An isoleucine near the start of a helix stands out from the surface of the target, the DNA-binding response regulator VicR from Bacteria division CPR2. That helix, together with a neighbouring loop and the start of another helix, forms the site for a 69-residue minibinder.

Target sequence: MKILVIEDEKILAQTIEKSLQQIGHEIELAFDGEEGLDRANSVKDINLILLDLMLPIKDGFTVLDELKQNEKTKNIPVIIMSNIAEEAKIKQGEDMGANGYLIKSNLSIEELSEIVNRFA

Starting binder: MSPKEQGAFNAKLQFFVFHFLKDLKKAGKIDQDLMRHIFDVFSAELDAAPMTERDAVELAYREIRLARQ

Predicted structure:
Amino acid sequence: MKILVIEDEKILAQTIEKSLQQIGHEIELAFDGEEGLDRANSVKDINLILLDLMLPIKDGFTVLDELKQNEKTKNIPVIIMSNIAEEAKIKQGEDMGANGYLIKSNLSIEELSEIVNRFA
Amino acid sequence: MSPKEQGAFNAKLQFFVFHFLKDLKKAGKIDQDLMRHIFDVFSAELDAAPMTERDAVELAYREIRLARQ
């Protein structure tokens, strides 16, 4: 599966990248919202987007909204990531078309693999 | 260990190291630059050969000792 990871914290982004590659996925990284939107539009065959809500410059909810308004990207499943499970943010992401939610603070390959496999 | 089992173990080890280093940073034991350095050394060594959790912890403390010299 080809997965775009949009995450500004480079060590976490590379941890996600390397761990998913170890279990057979192909990864595209973006370190801010604009780079993420550019890659979502230009890279062929992205099957899933992991999107950090806490991005610099263009926040994650704005990125989510733009992904879902664009004909090229609106059908790509989006899993949002946040440091804290907040029911309001989960609800907001769902209302905007997000397909799942992950908590970054204790993220494990087991959790990541489980949600990724739902879209395989 | 099969290739699939080795990949799953390595993926788990990758997250173990991330959280371990993040905890050390929260505790004030390392700064962001040292955390990045240790992560890069770990990733390169894991790419070259299998590692255990003990190997990763020993690597981290080795790099901390070197940084304090």

Every structure and effect on binding described here comes from a prediction model's assessment of the interface, and none is measured.

Initially, binder helix 1 places A11 against target S19 and I109, and F15 between the target's T15–S19 and L107–L112 segments. Binder F18 joins M35, R36 and F39 of helix 2 around the isoleucine, target I11. Each design makes one replacement in the reference, the best design so far, and is compared with it.

## Design 1: R36T

R36T, in helix 2, is predicted to be neutral. Arginine rests against target I11 and hydrogen-bonds to target Q14, whereas threonine only grazes I11. The arginine's contacts apparently bring little net benefit, though it stays in the reference.

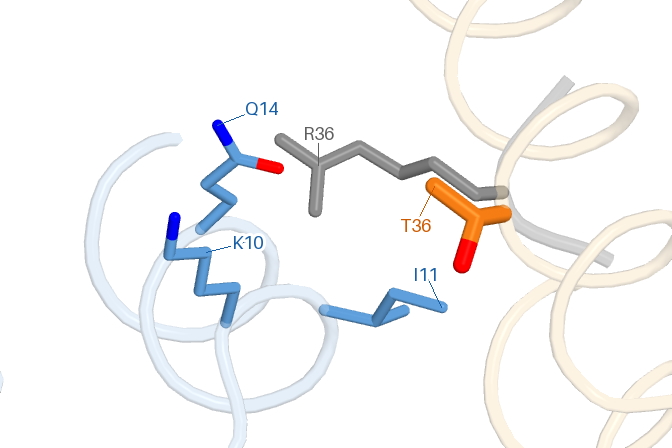
R36T near target K10, I11 and Q14, with the old side chain gray, the new one orange and target residues blue. These views use one predicted model apiece and draw its polar contacts as dashes; a bond that most other predictions lack is treated as absent in the text.

## Design 2: G7T

G7T, in helix 1, is predicted to diminish binding sharply. Glycine skims target Q22 and I23, while threonine presses against Q22. Surrounding contacts shift: binder N10 no longer packs against target Q22, and binder Q14 gains hydrogen bonds to target S19 and Q22. A side chain branched next to the backbone may disturb the fit here.

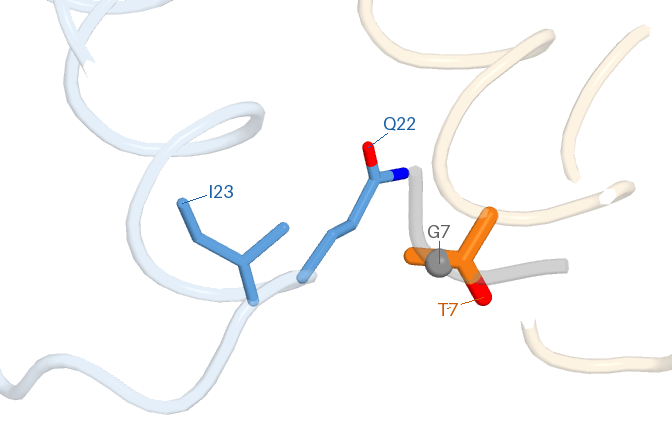
G7T beside target Q22 and I23.

## Design 3: N10T

N10T, in helix 1, comes out behind in the prediction. Threonine still touches target Q22 but lacks the asparagine's hydrogen bond to it, and helix 2 loses contacts with target I11, T15 and K18. Either change could contribute, and N10 is retained.

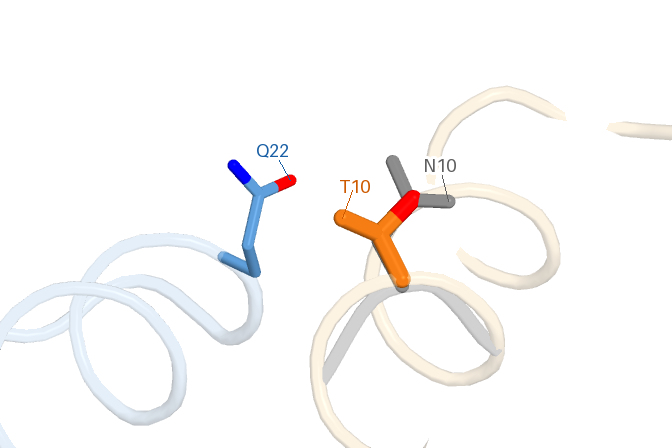
N10T with target Q22.

## Design 4: F20L

F20L, in helix 1, is predicted to be beneficial. Neither side chain makes lasting contact with the target, so the contacts offer no explanation, although leucine might suit the binder's own fold better. This design becomes the reference.

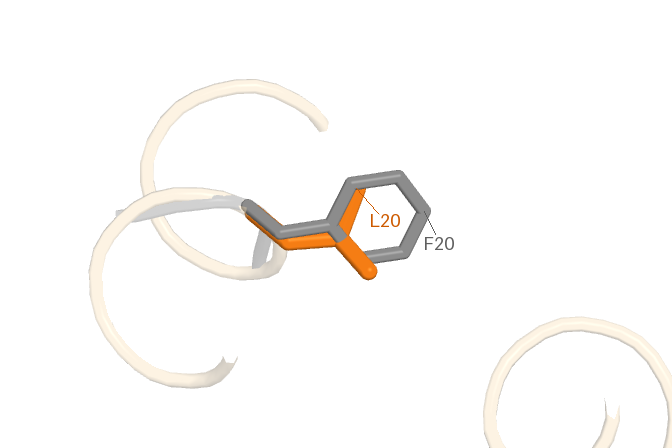
F20L, with no target residue close enough to be drawn.

## Design 5: R36Q

R36Q is predicted to boost binding and is carried forward. In the current reference, arginine lies against target I11 without its earlier hydrogen bond. Glutamine keeps that packing and bonds to target Q14. Its uncharged amide, able to both donate and accept hydrogen bonds, plausibly suits a spot near the positive target K10.

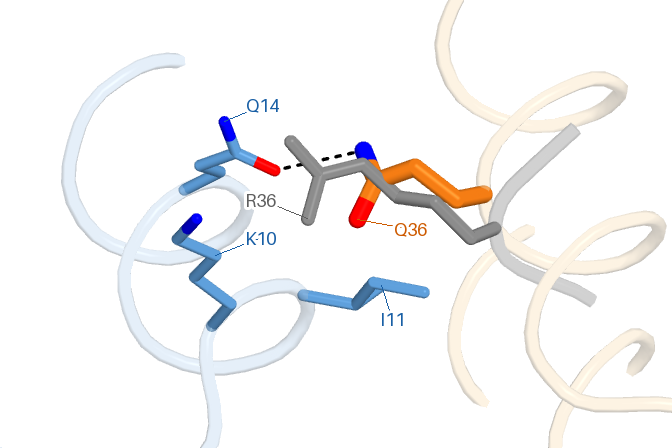
R36Q among target K10, I11 and Q14.

## Design 6: S43V

S43V, in helix 2, leaves the prediction about level. Serine sits against target K18, which valine hardly reaches. The added hydrophobic surface seems to find no partner, and serine stays.

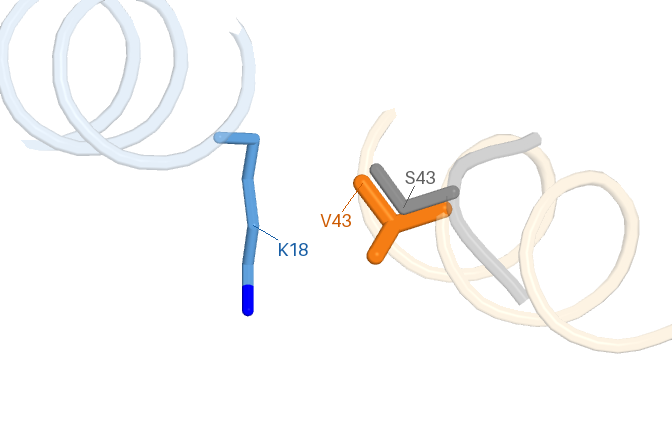
S43V next to target K18.

## Design 7: Q36N

The predicted effect of Q36N is negative. Asparagine preserves the contact with target I11 but loses the hydrogen bond to target Q14. It carries the same amide on a chain one methylene shorter, which suggests that glutamine's reach matters.

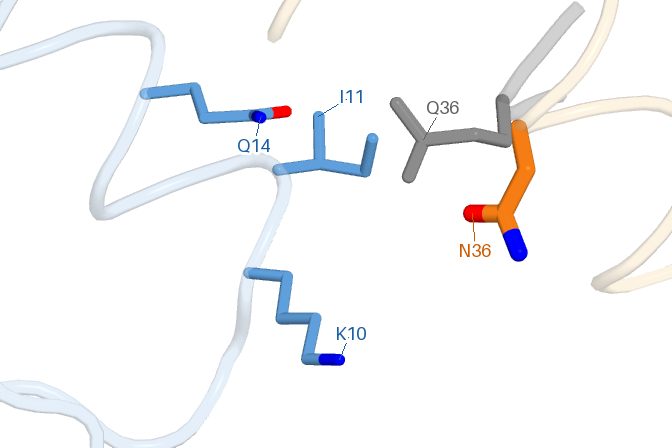
Q36N with target K10, I11 and Q14.

## Design 8: F39Q

F39Q, in helix 2, is predicted to be deleterious. The phenyl ring spans target I11, Q14, T15 and K18, whereas glutamine meets only I11. A flexible polar chain is probably a poor substitute for a flat ring over this face of the helix.

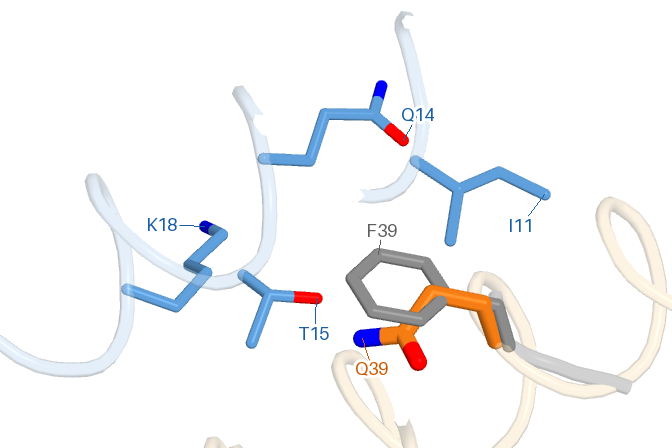
F39Q facing target I11, Q14, T15 and K18.

## Design 9: G7K

G7K is predicted to be neutral, and glycine remains. Lysine only brushes target Q22, and binder N10 loses its hydrogen bond to that residue at no evident cost. This suggests that the G7T penalty reflects shape more than size, and that the lost bond alone does not explain N10T.

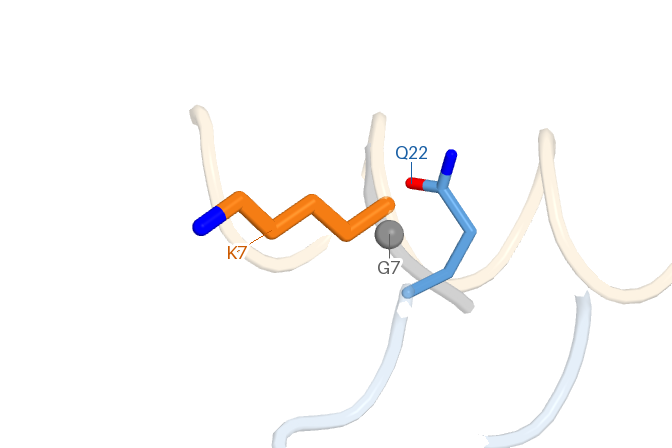
G7K near target Q22.

## Design 10: D47E

D47E, in helix 2, makes no appreciable difference to the prediction. A glancing contact with target Q22 gives way to one with target K18. The longer acid forms no salt bridge and is not adopted.

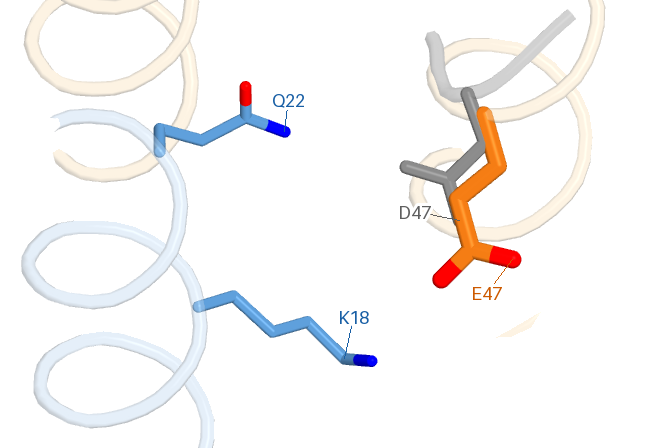
D47E with target K18 and Q22.

## Design 11: K12E

K12E, in helix 1, comes out level in the prediction. Lysine lies along target I109, while glutamate scarcely meets it. Tolerance of a charge reversal near target E110 implies that this position contributes little.

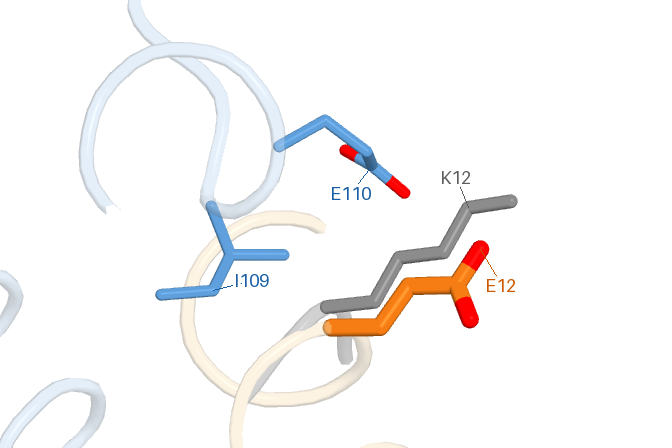
K12E beside target I109 and E110.

## Design 12: Q14Y

Q14Y, in binder helix 1, comes out ahead in the prediction and gives the new reference. Glutamine contacts target T15 and K18, whereas tyrosine lies across K18, S19 and Q22. Its broad ring probably covers the aliphatic parts of these polar side chains well. Meanwhile, binder Q36 gains contact with target K10, and binder S43 eases away from target K18.

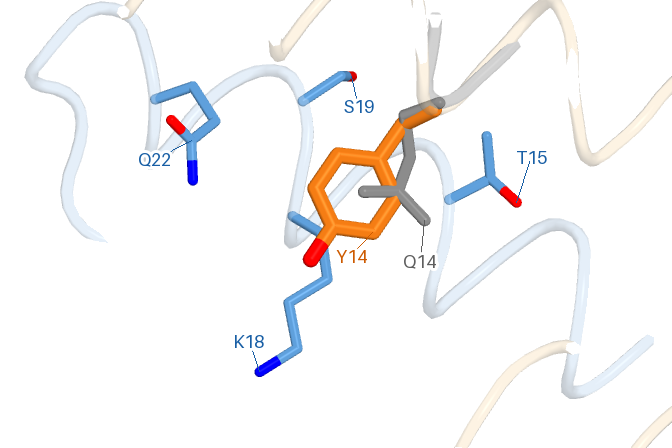
Q14Y facing target T15, K18, S19 and Q22.

## Design 13: F39H

The predicted effect of F39H is neutral. Histidine keeps the contacts with target I11 and Q14 but gives up T15. Set beside F39Q, this suggests that a flat ring matters more than strong hydrophobicity. The reference keeps phenylalanine.

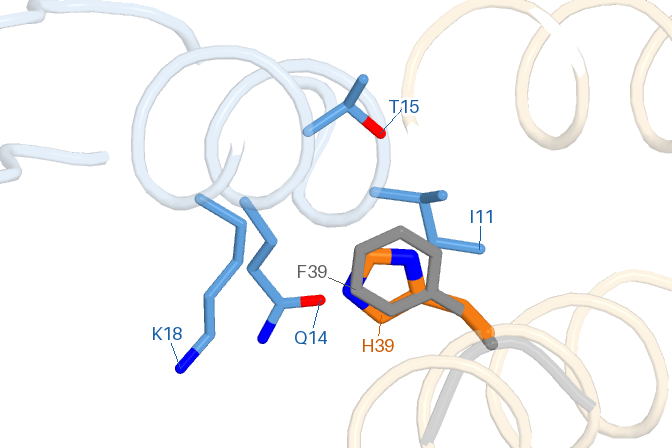
F39H with target I11, Q14, T15 and K18.

## Design 14: S43T

S43T has essentially no predicted effect. Serine now only skims target K18, and so does threonine. As with valine, the result is consistent with a position at the rim of the interface.

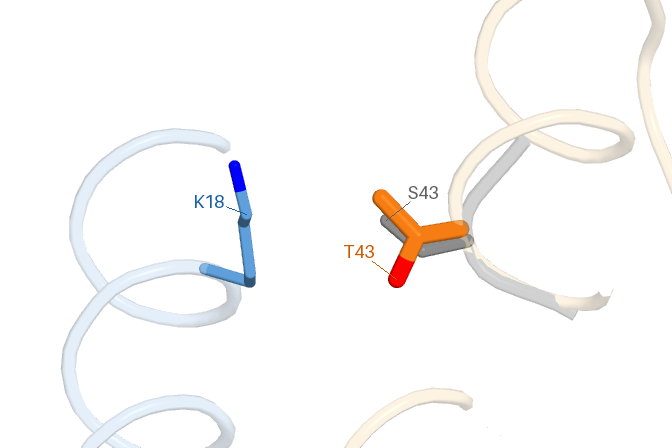
S43T near target K18.

## Design 15: M35F

M35F, in helix 2, is predicted to be neutral. Both hydrophobic side chains rest on target I11, and the ring reaches nothing new, so methionine appears sufficient.

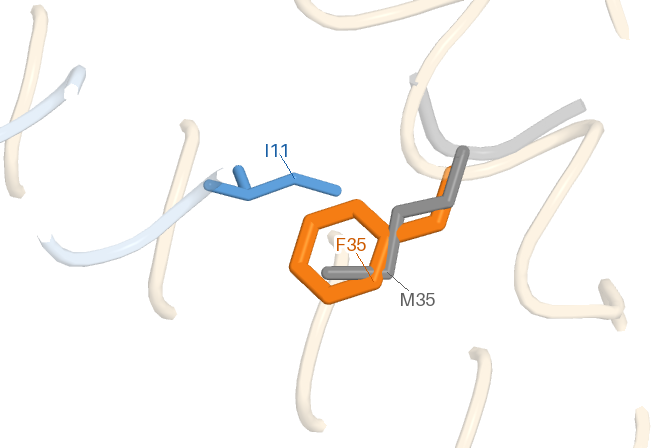
M35F beside target I11.

## Design 16: L20H

L20H comes out neither ahead nor behind in the prediction. Histidine, like leucine, has no persistent target contact. The salt bridge between binder K12 and target E110 disappears without a clear penalty, in keeping with K12E. Leucine is retained.

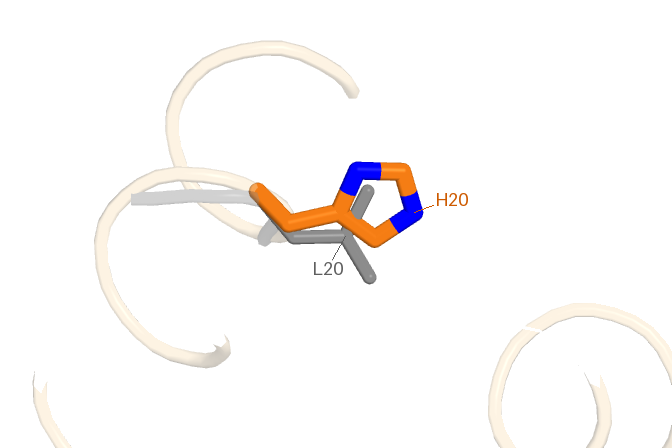
L20H, with no target residue near enough to show.

## Design 17: H19Y

H19Y, in helix 1, leaves predicted binding much the same. Both residues hydrogen-bond to the backbone of target L107, while packing moves from target N106 to L107. Binder K22 also loses its salt bridge to target E9. The preserved backbone bond may be why either ring serves.

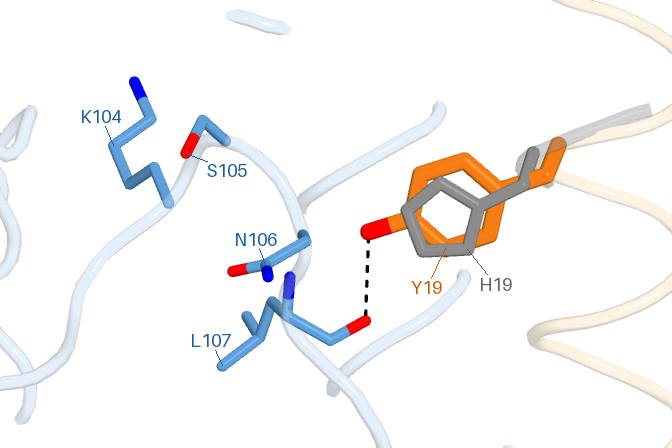
H19Y alongside target K104, S105, N106 and L107.

## Design 18: A11V

A11V, in helix 1, is predicted to be strongly deleterious. Valine keeps alanine's contacts with target S19 and I109 and adds Q22. However, binder Y14 and F15 both lose contact with target S19, and F15 also loses target I109. The extra methyl groups likely act as a wedge, holding the aromatic residues off the surface.

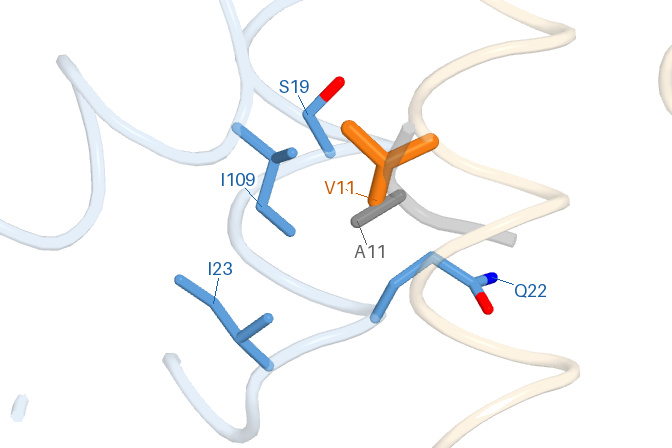
A11V among target S19, Q22, I23 and I109.

## Design 19: Y14I

Y14I is predicted to be neutral, so tyrosine stays. Isoleucine covers the same target K18, S19 and Q22 and adds T15. Nonpolar bulk therefore seems to be what this position needs, whether aromatic or not.

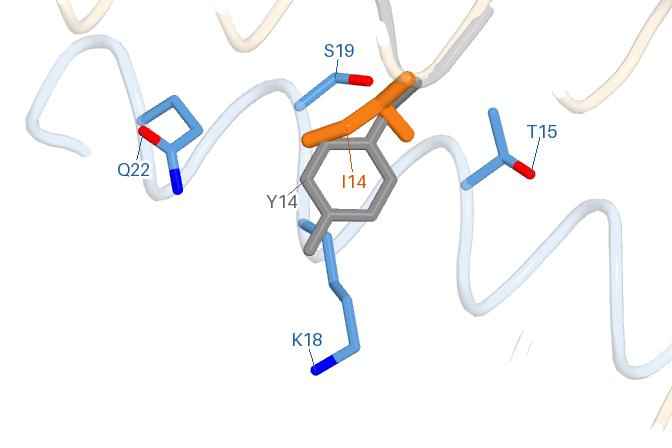
Y14I with target T15, K18, S19 and Q22.

## The resulting binder

The best design overall combines Q14Y, F20L and R36Q. It comes out far ahead of the starting binder in the prediction, and its interface is modelled with confidence.

Final sequence: MSPKEQGAFNAKLYFFVFHLLKDLKKAGKIDQDLMQHIFDVFSAELDAAPMTERDAVELAYREIRLARQ

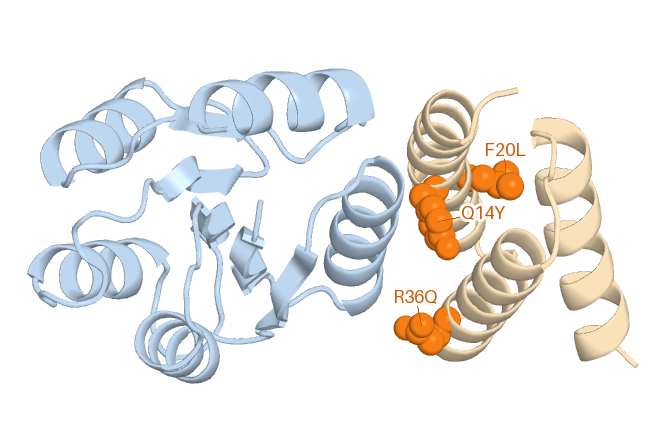
The final complex, with the target pale blue, the binder pale orange and the replaced side chains Y14, L20 and Q36 as orange spheres.

## What the target asks of a binder

On binder helix 1, the predictions favor a small alanine at position 11, against target S19 and I109, and a bulky tyrosine or isoleucine at 14, across target K18, S19 and Q22. Asparagine is preferred to threonine at 10, and position 19 accepts either ring that bonds to the target L107 backbone. Binder F15 and F18 supply central hydrophobic contacts, although neither is varied. Away from the interface, leucine at 20 is favored over phenylalanine for reasons that remain unclear, and histidine does about as well as leucine.

On helix 2, the predictions favor enclosing target I11 with a hydrophobic residue at 35, a flat ring at 39 and a glutamine at 36, long enough to bond to target Q14. The replacements tried at binder positions 12, 43 and 47 change little. Shortening the amide at 36 or removing the ring at 39 diminishes predicted binding, but the changes most to be avoided are the β-branched threonine at 7 and valine at 11, where helix 1 runs close to the target.